The target was an HTH marR-type domain-containing protein from Micrococcales.

Target sequence: MWEMAGSALMDGRILGYLMMMREPYVSSADLGSALSASAGSVSMSTRRLVDSGFIKRHVVPGDRSHYFRAEDDIWGSWLAGERRYLDRQRITIEQGLSVLDPANGQDEEVRRRLVNGRDYMAWVSQYHRKMLADWEAFKADRDETAQEAEPTPPDPSQEPR

Starting minibinder: SITNARELLEYLAGLIESDKYSPEQKVKLFIIFMEVLFPYRQGIELSEELIKKILEEIEEVIQ

A model of the two together, with the target as the first chain:
């Protein structure tokens, strides 16, 4: 239990460092020095952060060191994580429902509260899916507009009011 | 008194917003903010010992 909290703190510390650094990337060794963290802790944390989509590995030709940098859009990765968490909560409540005896009328109030919770989690999760899709569409449009702006100016008639 | 991650995050946000600290101090405070935010968003609770250690870390940054 305390090991999960310590690992998550290290993940957050490394992510925060990589977000604020001015260098384009940093080695595992330099991360360890900067954060006073063991090589093992850095190795495990960077592996988790890469797997979760918060940071990228970077390969430097001729150098065996492991290098890292933050993803350009860590906030989209956070939004995706929140949706998965809601989906897990919904599944947990459904497991609670499966434990109740459907023939036991004394469980009706409990069942209703659990159904409401399940429905809430499903409802919020759908909005998170839409939010992430809209965010991805916003980024694509922003990036397309930035490329078009370099060769041509944006159309001012498209500004929202 | 600060006893949980939510209160830590509110405290850190207040420090970062304050005019009292240098940009270098605010970068360090932001890194601590991310450190706490990550387990908080995952629903991982911090022990009282960890909260005390983080408070000590914050105090070292601000004086």
């Amino acid at each position: 239990m305390w090991e999960m909290a310590g690992s998550a703190l290290m993940d957050g510390r490394i992510l925060g460092y990589l977000m604020m650094m001015r260098e384009p990337y940093v080695s595992s060794a330099d991360l360890g020095s900067a954060l006073s963290a063991s090589a093992g802790s850095v190795s495990m944390s960077t592996r988790r952060l890469v797997d979760s989509g918060f940071i990228k590995r970077h390969v430097v030709p001729g150098d065996r060191s492991h290098y890292f940098r933050a993803e350009d859009d860590i906030w989209g990765s956070w939004l995706a994580g929140e949706r998965r968490y809601l989906d897990r909560q919904r599944i947990t409540i459904e497991q609670g429902l499966s434990v109740l005896d459907p023939a036991n009328g004394q469980d009706e109030e409990v069942r209703r509260r659990l159904v409401n919770g399940r429905d809430y989690m499903a409802w919020v999760s759908q909005y998170h899916r839409k939010m992430l899709a809209d965010w991805e569409a916003f980024k694509a449009d922003r990036d397309e507009t930035a490329q078009e702006a370099e060769p041509t100016p944006p159309d001012p008639s498209q500004e929202p009011r | 008194s600060i006893t949980n991650a939510r209160e830590l995050l509110e405290y850190l946000a207040g420090l970062i917003e304050s005019d009292k600290y240098s940009p270098e101090q605010k970068v360090k405070l932001f890194i601590i903010f991310m450190e706490v935010l990550f387990p908080y968003r995952q629903g991982i609770e911090l022990s009282e010992e960890l909260i005390k250690k983080i408070l000590e870390e914050i105090e070292e940054v601000i004086q």

Every structure and every effect on binding described here came from computational prediction, and none was measured.

The first trial combined p.Leu46Tyr and p.Ile54Leu in the binder, and predicted binding was reduced. Leu46, in a loop, and Ile54, in the third helix, had both rested against the target's Leu9. The variant could not be placed reliably on the target. A bulkier ring or a differently branched side chain may have disturbed the fit around that leucine. The starting design remained the parent sequence.

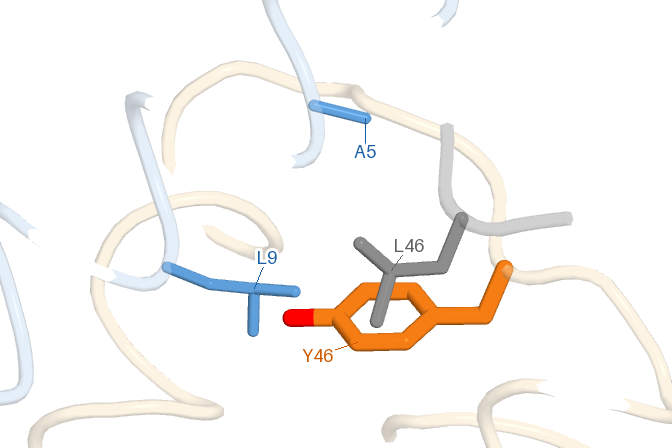
The p.Leu46Tyr swap near target Ala5 and Leu9, with the old side chain gray, the new one orange and target residues blue. In every panel, a dashed line is a polar contact in that particular model; some don't hold up in repeat predictions, and the text doesn't count them.

With p.Glu35Thr and p.Phe38Tyr, both in the binder's second helix, predicted binding was improved. Thr35 kept the glutamate's contacts with target Leu9 and Arg13. Tyr38 occupied the same site as the phenylalanine, among target Ala8, Asp11, Gly12, Leu15, Leu49, Phe54 and Trp78. Its hydroxyl might suit the polar Asp11 in an otherwise largely nonpolar pocket, but the conserved contacts did not explain the gain. This variant became the parent sequence.

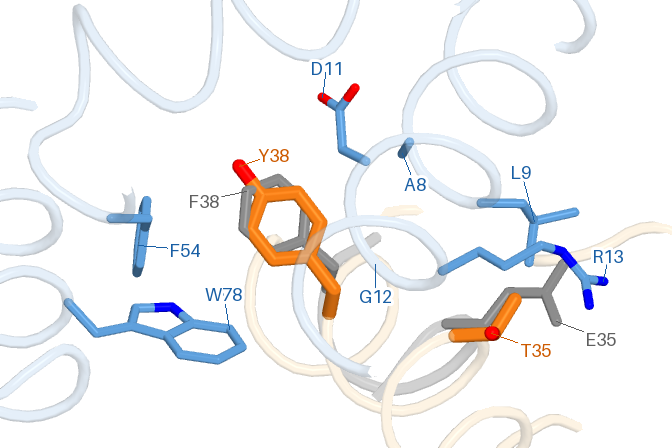
The p.Phe38Tyr and p.Glu35Thr swaps among target Ala8, Leu9, Asp11, Gly12, Arg13, Phe54 and Trp78.

The swaps p.Gln42Met and p.Ser47Ile sharply reduced predicted binding. At the end of the second helix, Gln42 had grazed target Trp78, whereas methionine found no lasting partner. In the following loop, Ile47 just reached target Trp2, where serine had made no stable contact. The binder also shifted on the target, suggesting that these peripheral positions could influence how it sat.

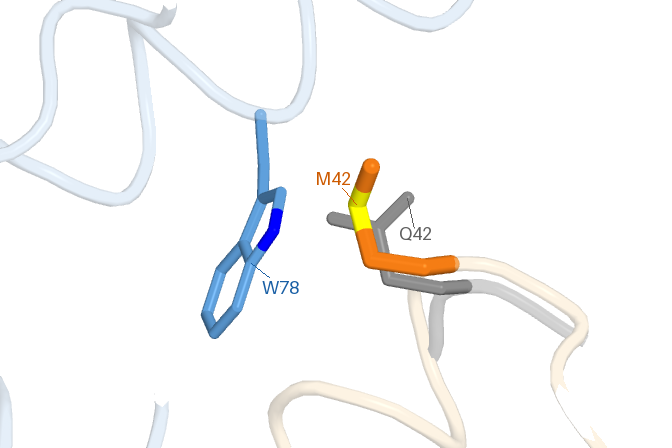
The p.Gln42Met swap beside target Trp78.

Next came p.Met34Lys with p.Arg41Lys, and predicted binding was greatly reduced. Binder Met34 had lain against target Leu15, Gly16, Met19 and Trp75, and Arg41 against target Trp78. No dependable bound arrangement emerged. Lysine resembles methionine in length, but burying its charge in that nonpolar patch would probably be costly. The swap at position 41 preserved the charge while removing arginine's flat guanidinium group.

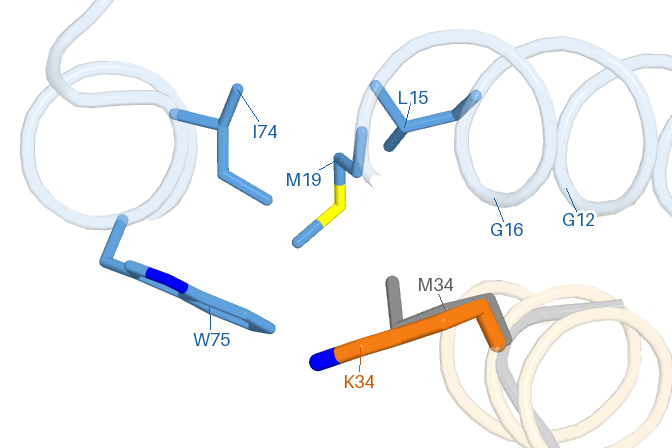
The p.Met34Lys swap, overlaid on the earlier design's pose, near target Leu15, Gly16, Met19 and Trp75.

Pairing p.Gln42Phe with p.Glu57Gln left predicted binding much reduced. Phe42 brushed target Tyr85 instead of Trp78, gaining little for its size. In the third helix, Glu57 had formed a salt bridge with target Arg13, and neutral glutamine held no contact there. Binder Ile31 also lost target Met20. Leaving Arg13 without that acidic partner was a plausible part of the cost.

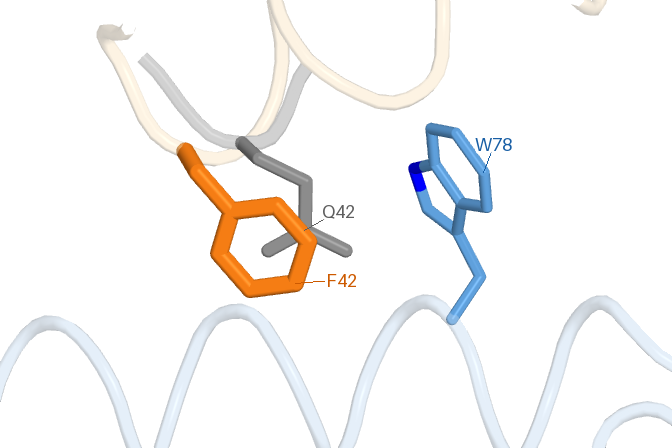
The p.Gln42Phe swap next to target Trp78.

Predicted binding was improved by p.Leu37Ala together with p.Leu50Met. Binder Leu37 had leaned on target Trp75 and Trp78, while alanine only skimmed Trp78. In the third helix, Met50 retained the leucine's contact with target Leu9 and extended to Ala5. The flexible methionine may have covered this surface better, or the alanine may have eased crowding near the tryptophans. Both swaps entered the parent sequence.

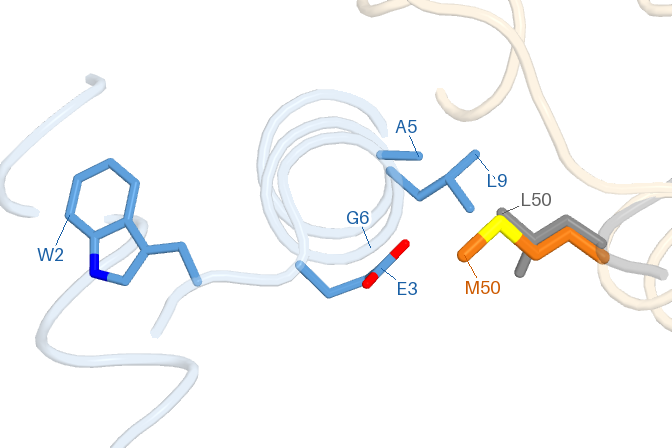
The p.Leu50Met swap facing target Trp2, Glu3, Ala5, Gly6 and Leu9.

When p.Phe30Met and p.Arg41Ile were introduced, predicted binding was reduced. In the second helix, Phe30 had spanned target Met19 and Met20, but methionine reached only Met20. Ile41 still met target Trp78, and binder Ile31 regained Met20. An aromatic face sits well against methionine side chains, so losing the ring may have mattered, as may losing the charge at position 41.

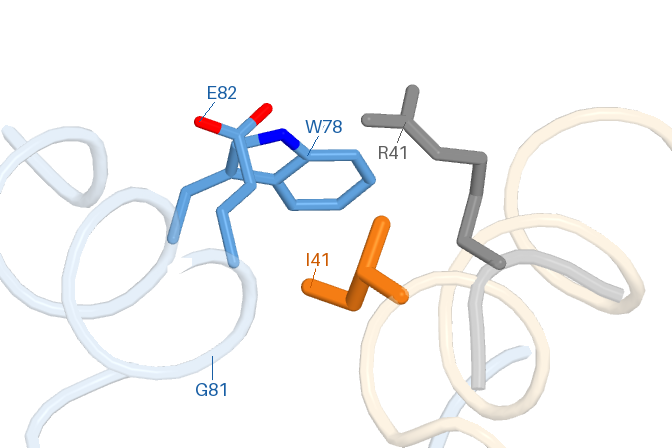
The p.Arg41Ile swap near target Trp78, Gly81 and Glu82.

The combination of p.Ile31Glu and p.Arg41Leu reduced predicted binding severely. Glu31 kept the isoleucine's contacts with target Gly16 and Tyr17 and added Met20, while Leu41 extended beyond target Trp78 to Gly81 and Glu82. Binder Tyr38, however, lost target Leu15. The wider contact probably offered poor chemistry, with a carboxylate against a largely nonpolar surface and a hydrocarbon beside an acid.

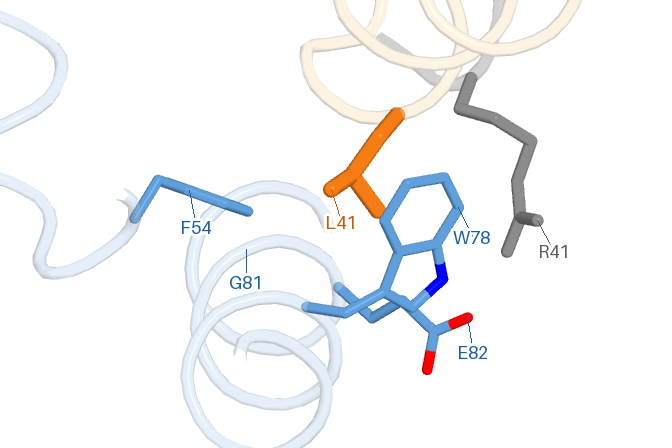
The p.Arg41Leu swap among target Phe54, Trp78, Gly81 and Glu82.

A trial of p.Met34Lys with p.Ala37Arg gave greatly reduced predicted binding. In this parent sequence, Met34 had contacted target Leu15, Gly16 and Trp78, and Ala37 had lightly touched Trp78. The variant had no trustworthy placement. Two positive charges on neighboring helical turns presumably suited this hydrophobic surface badly, consistent with the earlier lysine at position 34.

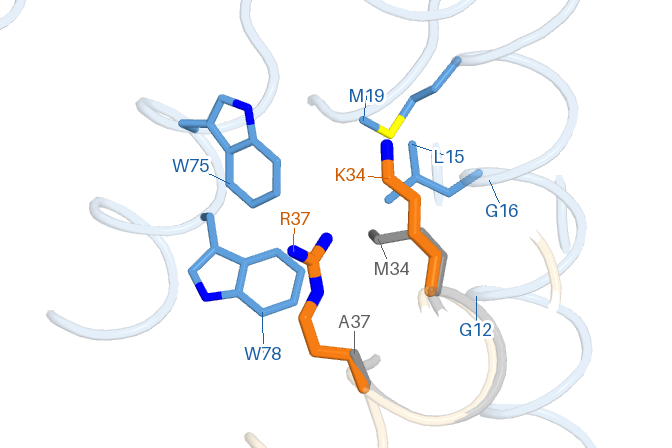
The p.Met34Lys and p.Ala37Arg swaps, overlaid on the earlier design's pose, near target Leu15, Gly16, Met19, Trp75 and Trp78.

The swaps p.Thr35Glu and p.Gln42Ser improved predicted binding. The restored Glu35 still lay against target Leu9 and Arg13 and formed a salt bridge with the latter. Gln42 had only grazed target Ala8 in this parent, whereas Ser42 hydrogen-bonded to the backbone of target Gly81 and, through its own backbone, to target Arg88. Binder Arg41 gained a hydrogen bond to the backbone of target Trp78, plus contacts with Gly81 and Glu82. The small serine may have let the helix end settle closer, though the salt bridge could also account for the gain. The variant became the parent sequence.

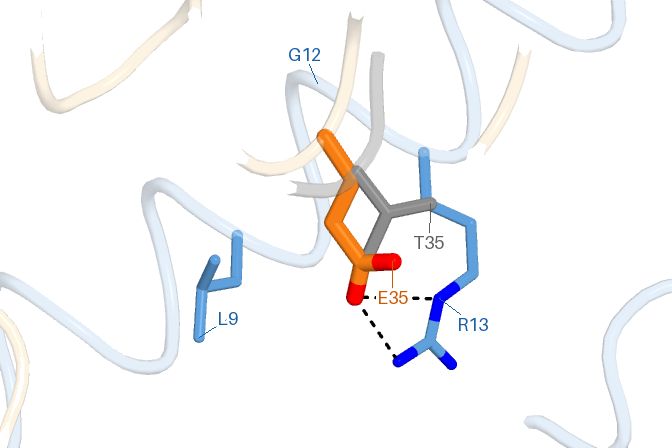
The p.Thr35Glu swap beside target Leu9, Gly12 and Arg13.

With p.Glu35Leu and p.Pro39Arg, predicted binding was markedly reduced. Binder Glu35 had paired with target Arg13, and Pro39 had sat against target Ala8. The model found no convincing complex. Leucine could not form the salt bridge, but threonine had been tolerated without one, so the long, charged arginine replacing a compact proline was also a likely contributor.

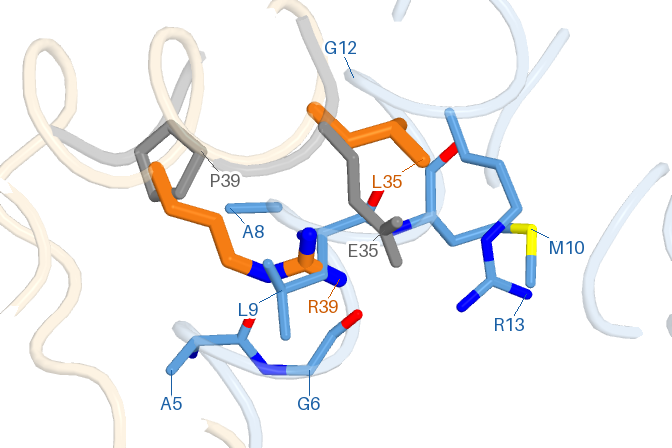
The p.Glu35Leu and p.Pro39Arg swaps, overlaid on the earlier design's pose, near target Ala8, Leu9 and Arg13.

The pair p.Tyr38Lys and p.Met50Asp reduced predicted binding steeply. Binder Tyr38 had filled the pocket lined by target Leu15, Leu49 and Phe54, and Met50 had by then covered target Trp2, Ala5 and Leu9. The variant's position on the target was uncertain. Each swap put a charge where nonpolar surface had been covered, which probably disfavored burial at both sites.

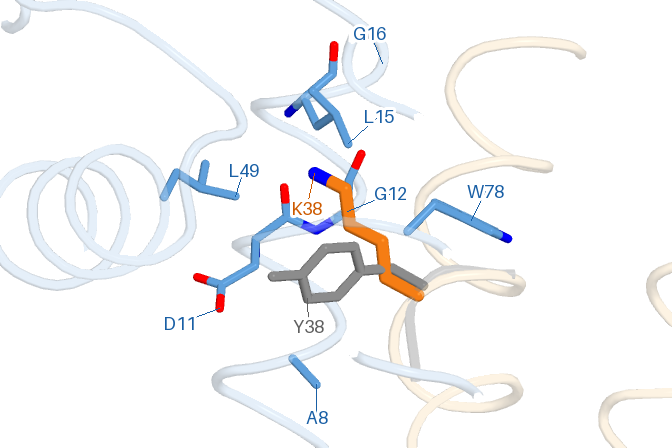
The p.Tyr38Lys swap, overlaid on the earlier design's pose, among target Ala8, Asp11, Leu15, Leu49 and Trp78.

Combining p.Phe30Leu with p.Tyr38Lys also left predicted binding greatly reduced. The binder gave up the ring that lay over target Met19 and Met20 along with the ring in the pocket, and no reliable complex resulted. Although target Asp11 bordered that pocket, its opposite charge apparently could not make lysine a substitute for tyrosine in either pairing.

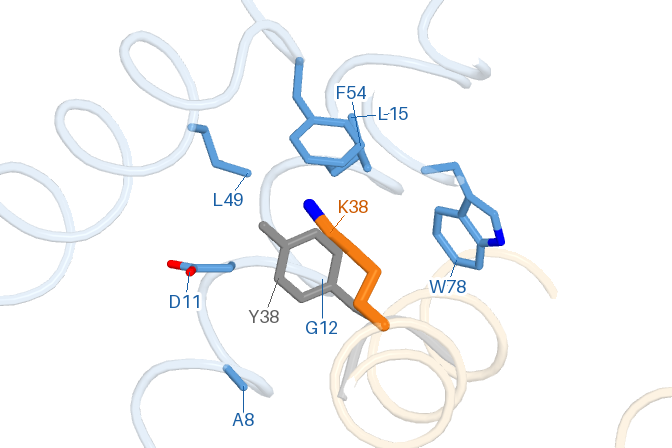
The p.Tyr38Lys swap, overlaid on the earlier design's pose, near target Asp11, Leu15, Leu49 and Phe54.

After p.Ile31Leu and p.Glu35Gln, predicted binding was strongly reduced. Binder Ile31 had fitted against target Gly16 and Tyr17, and Glu35 against target Leu9 and Arg13. Although both swaps were conservative, the variant could not be positioned with confidence. Altered branching over the glycine and loss of the charge facing Arg13 were possible causes, but the earlier contacts did not explain so large an effect.

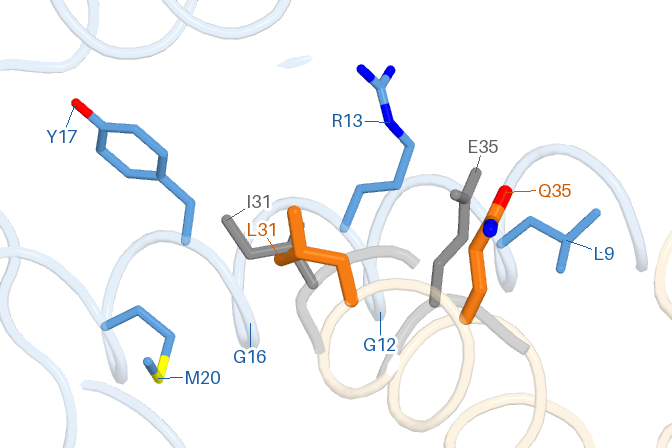
The p.Ile31Leu and p.Glu35Gln swaps near target Leu9, Arg13, Gly16 and Tyr17.

Predicted binding was much reduced with p.Ala37Lys and p.Arg41Trp. Lys37 lost the alanine's contact with target Trp78. Trp41 still touched that residue, but lacked the arginine's hydrogen bond to its backbone and the contacts with target Gly81 and Glu82. Binder Ser42 lost its hydrogen bonds, and Met34 exchanged target Trp78 for Met19. The larger side chains seemed to disrupt the close fit around Trp78.

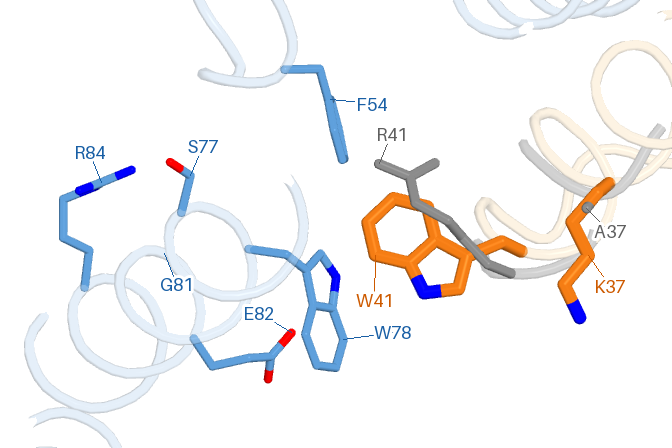
The p.Arg41Trp and p.Ala37Lys swaps near target Trp78, Gly81, Glu82 and Arg84.

The swaps p.Ala37Ser and p.Ile44Leu reduced predicted binding. Ser37 stayed against target Trp78, and Leu44, in the loop, kept the isoleucine's contacts with target Met4 and Ala5. The losses lay elsewhere: binder Glu35 no longer formed its salt bridge, and Arg41 lost its hydrogen bond to target Trp78 and its contact with Gly81. Small changes in polarity or shape may have displaced the helix enough to break these interactions.

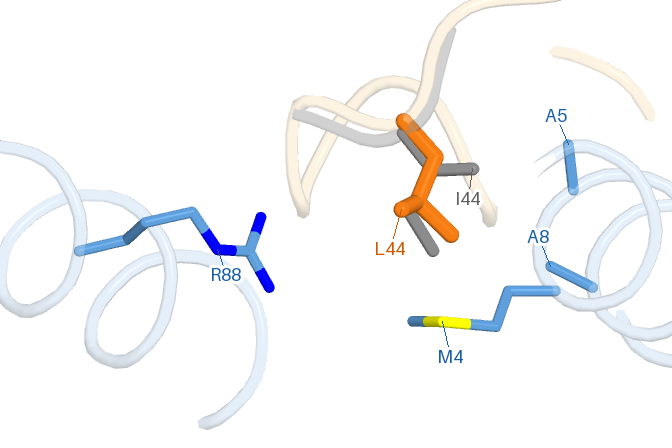
The p.Ile44Leu swap beside target Met4, Ala5, Ala8 and Arg88.

Together, p.Met34Val and p.Tyr38Asn reduced predicted binding by a wide margin. Val34 touched target Gly12, Leu15 and Gly16 but fell short of Trp78. Asn38 hydrogen-bonded to the backbone of target Ala8 and touched Gly12, yet lost Asp11, Leu15, Leu49 and Phe54. The binder's Glu35 salt bridge, Ala37 contact and Arg41 hydrogen bond also disappeared. The new hydrogen bond apparently could not compensate for an underfilled pocket.

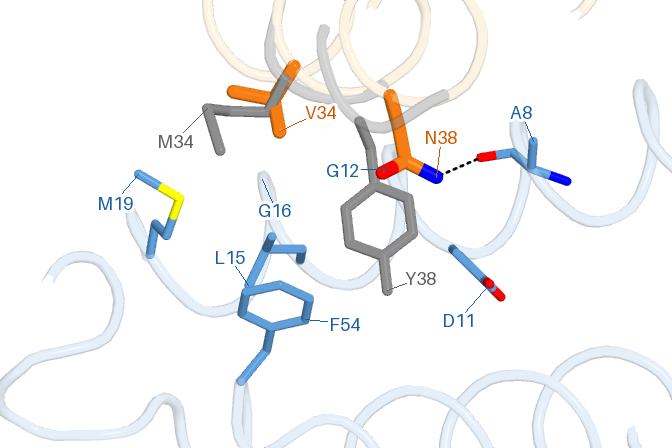
The p.Tyr38Asn and p.Met34Val swaps among target Ala8, Gly12, Leu15, Gly16 and Phe54.

With p.Tyr38Leu and p.Gly43Glu, predicted binding was greatly reduced. Leucine kept position 38 hydrophobic but lacked the ring that had reached target Leu49 and Phe54. Binder Gly43, in the loop, had lightly touched target Tyr85 and Arg88. No credible bound arrangement was found. Poorer filling of the pocket, or loss of glycine's backbone freedom at the turn, could each have contributed.

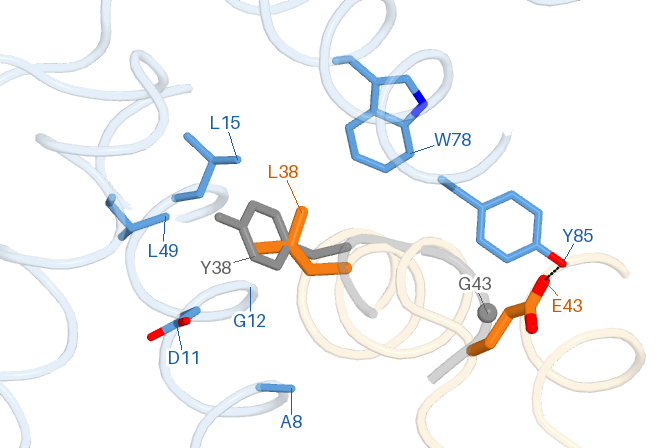
The p.Tyr38Leu and p.Gly43Glu swaps near target Ala8, Leu15, Leu49, Trp78 and Tyr85.

The best design overall came from the tenth trial. It differed from the start by p.Leu37Ala, p.Phe38Tyr, p.Gln42Ser and p.Leu50Met, with position 35 back at glutamate. Its predicted binding was greatly improved over the start, and its interface was modelled with confidence.

Final sequence: SITNARELLEYLAGLIESDKYSPEQKVKLFIIFMEVAYPYRSGIELSEEMIKKILEEIEEVIQ

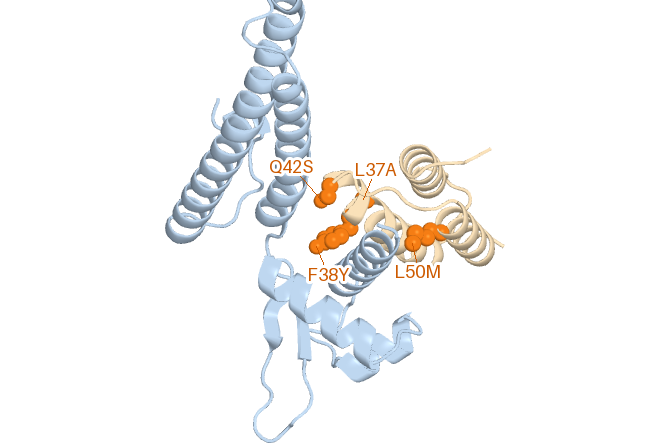
The whole final complex, with the target pale blue, the binder pale orange and the side chains that differ from the start as orange spheres.

The predictions favored a binder whose second helix carried most of the interface, with an aromatic residue at position 38 filling the pocket around target Leu15, Leu49 and Phe54. They favored nonpolar neighbors: Phe30 over target Met19 and Met20, Ile31 against Gly16 and Tyr17, and Met34 between Leu15 and Trp78, with compact residues at binder positions 37 and 39. Binder Ile44, Leu46, Met50 and Ile54 provided hydrophobic cover for the target's N-terminal helix, including Ala5 and Leu9.

At the edges, the predictions favored an acid facing target Arg13, supplied by binder Glu35, and Arg41 with a small, polar Ser42 to hydrogen-bond to the target backbone at Trp78 and Gly81. They disfavored charges at binder positions 31, 34, 37, 38 and 50, removal of the rings at 30 and 38, replacement of Arg41, and large hydrophobic residues at 42. Because every trial paired two swaps, these preferences remained inferences from combinations.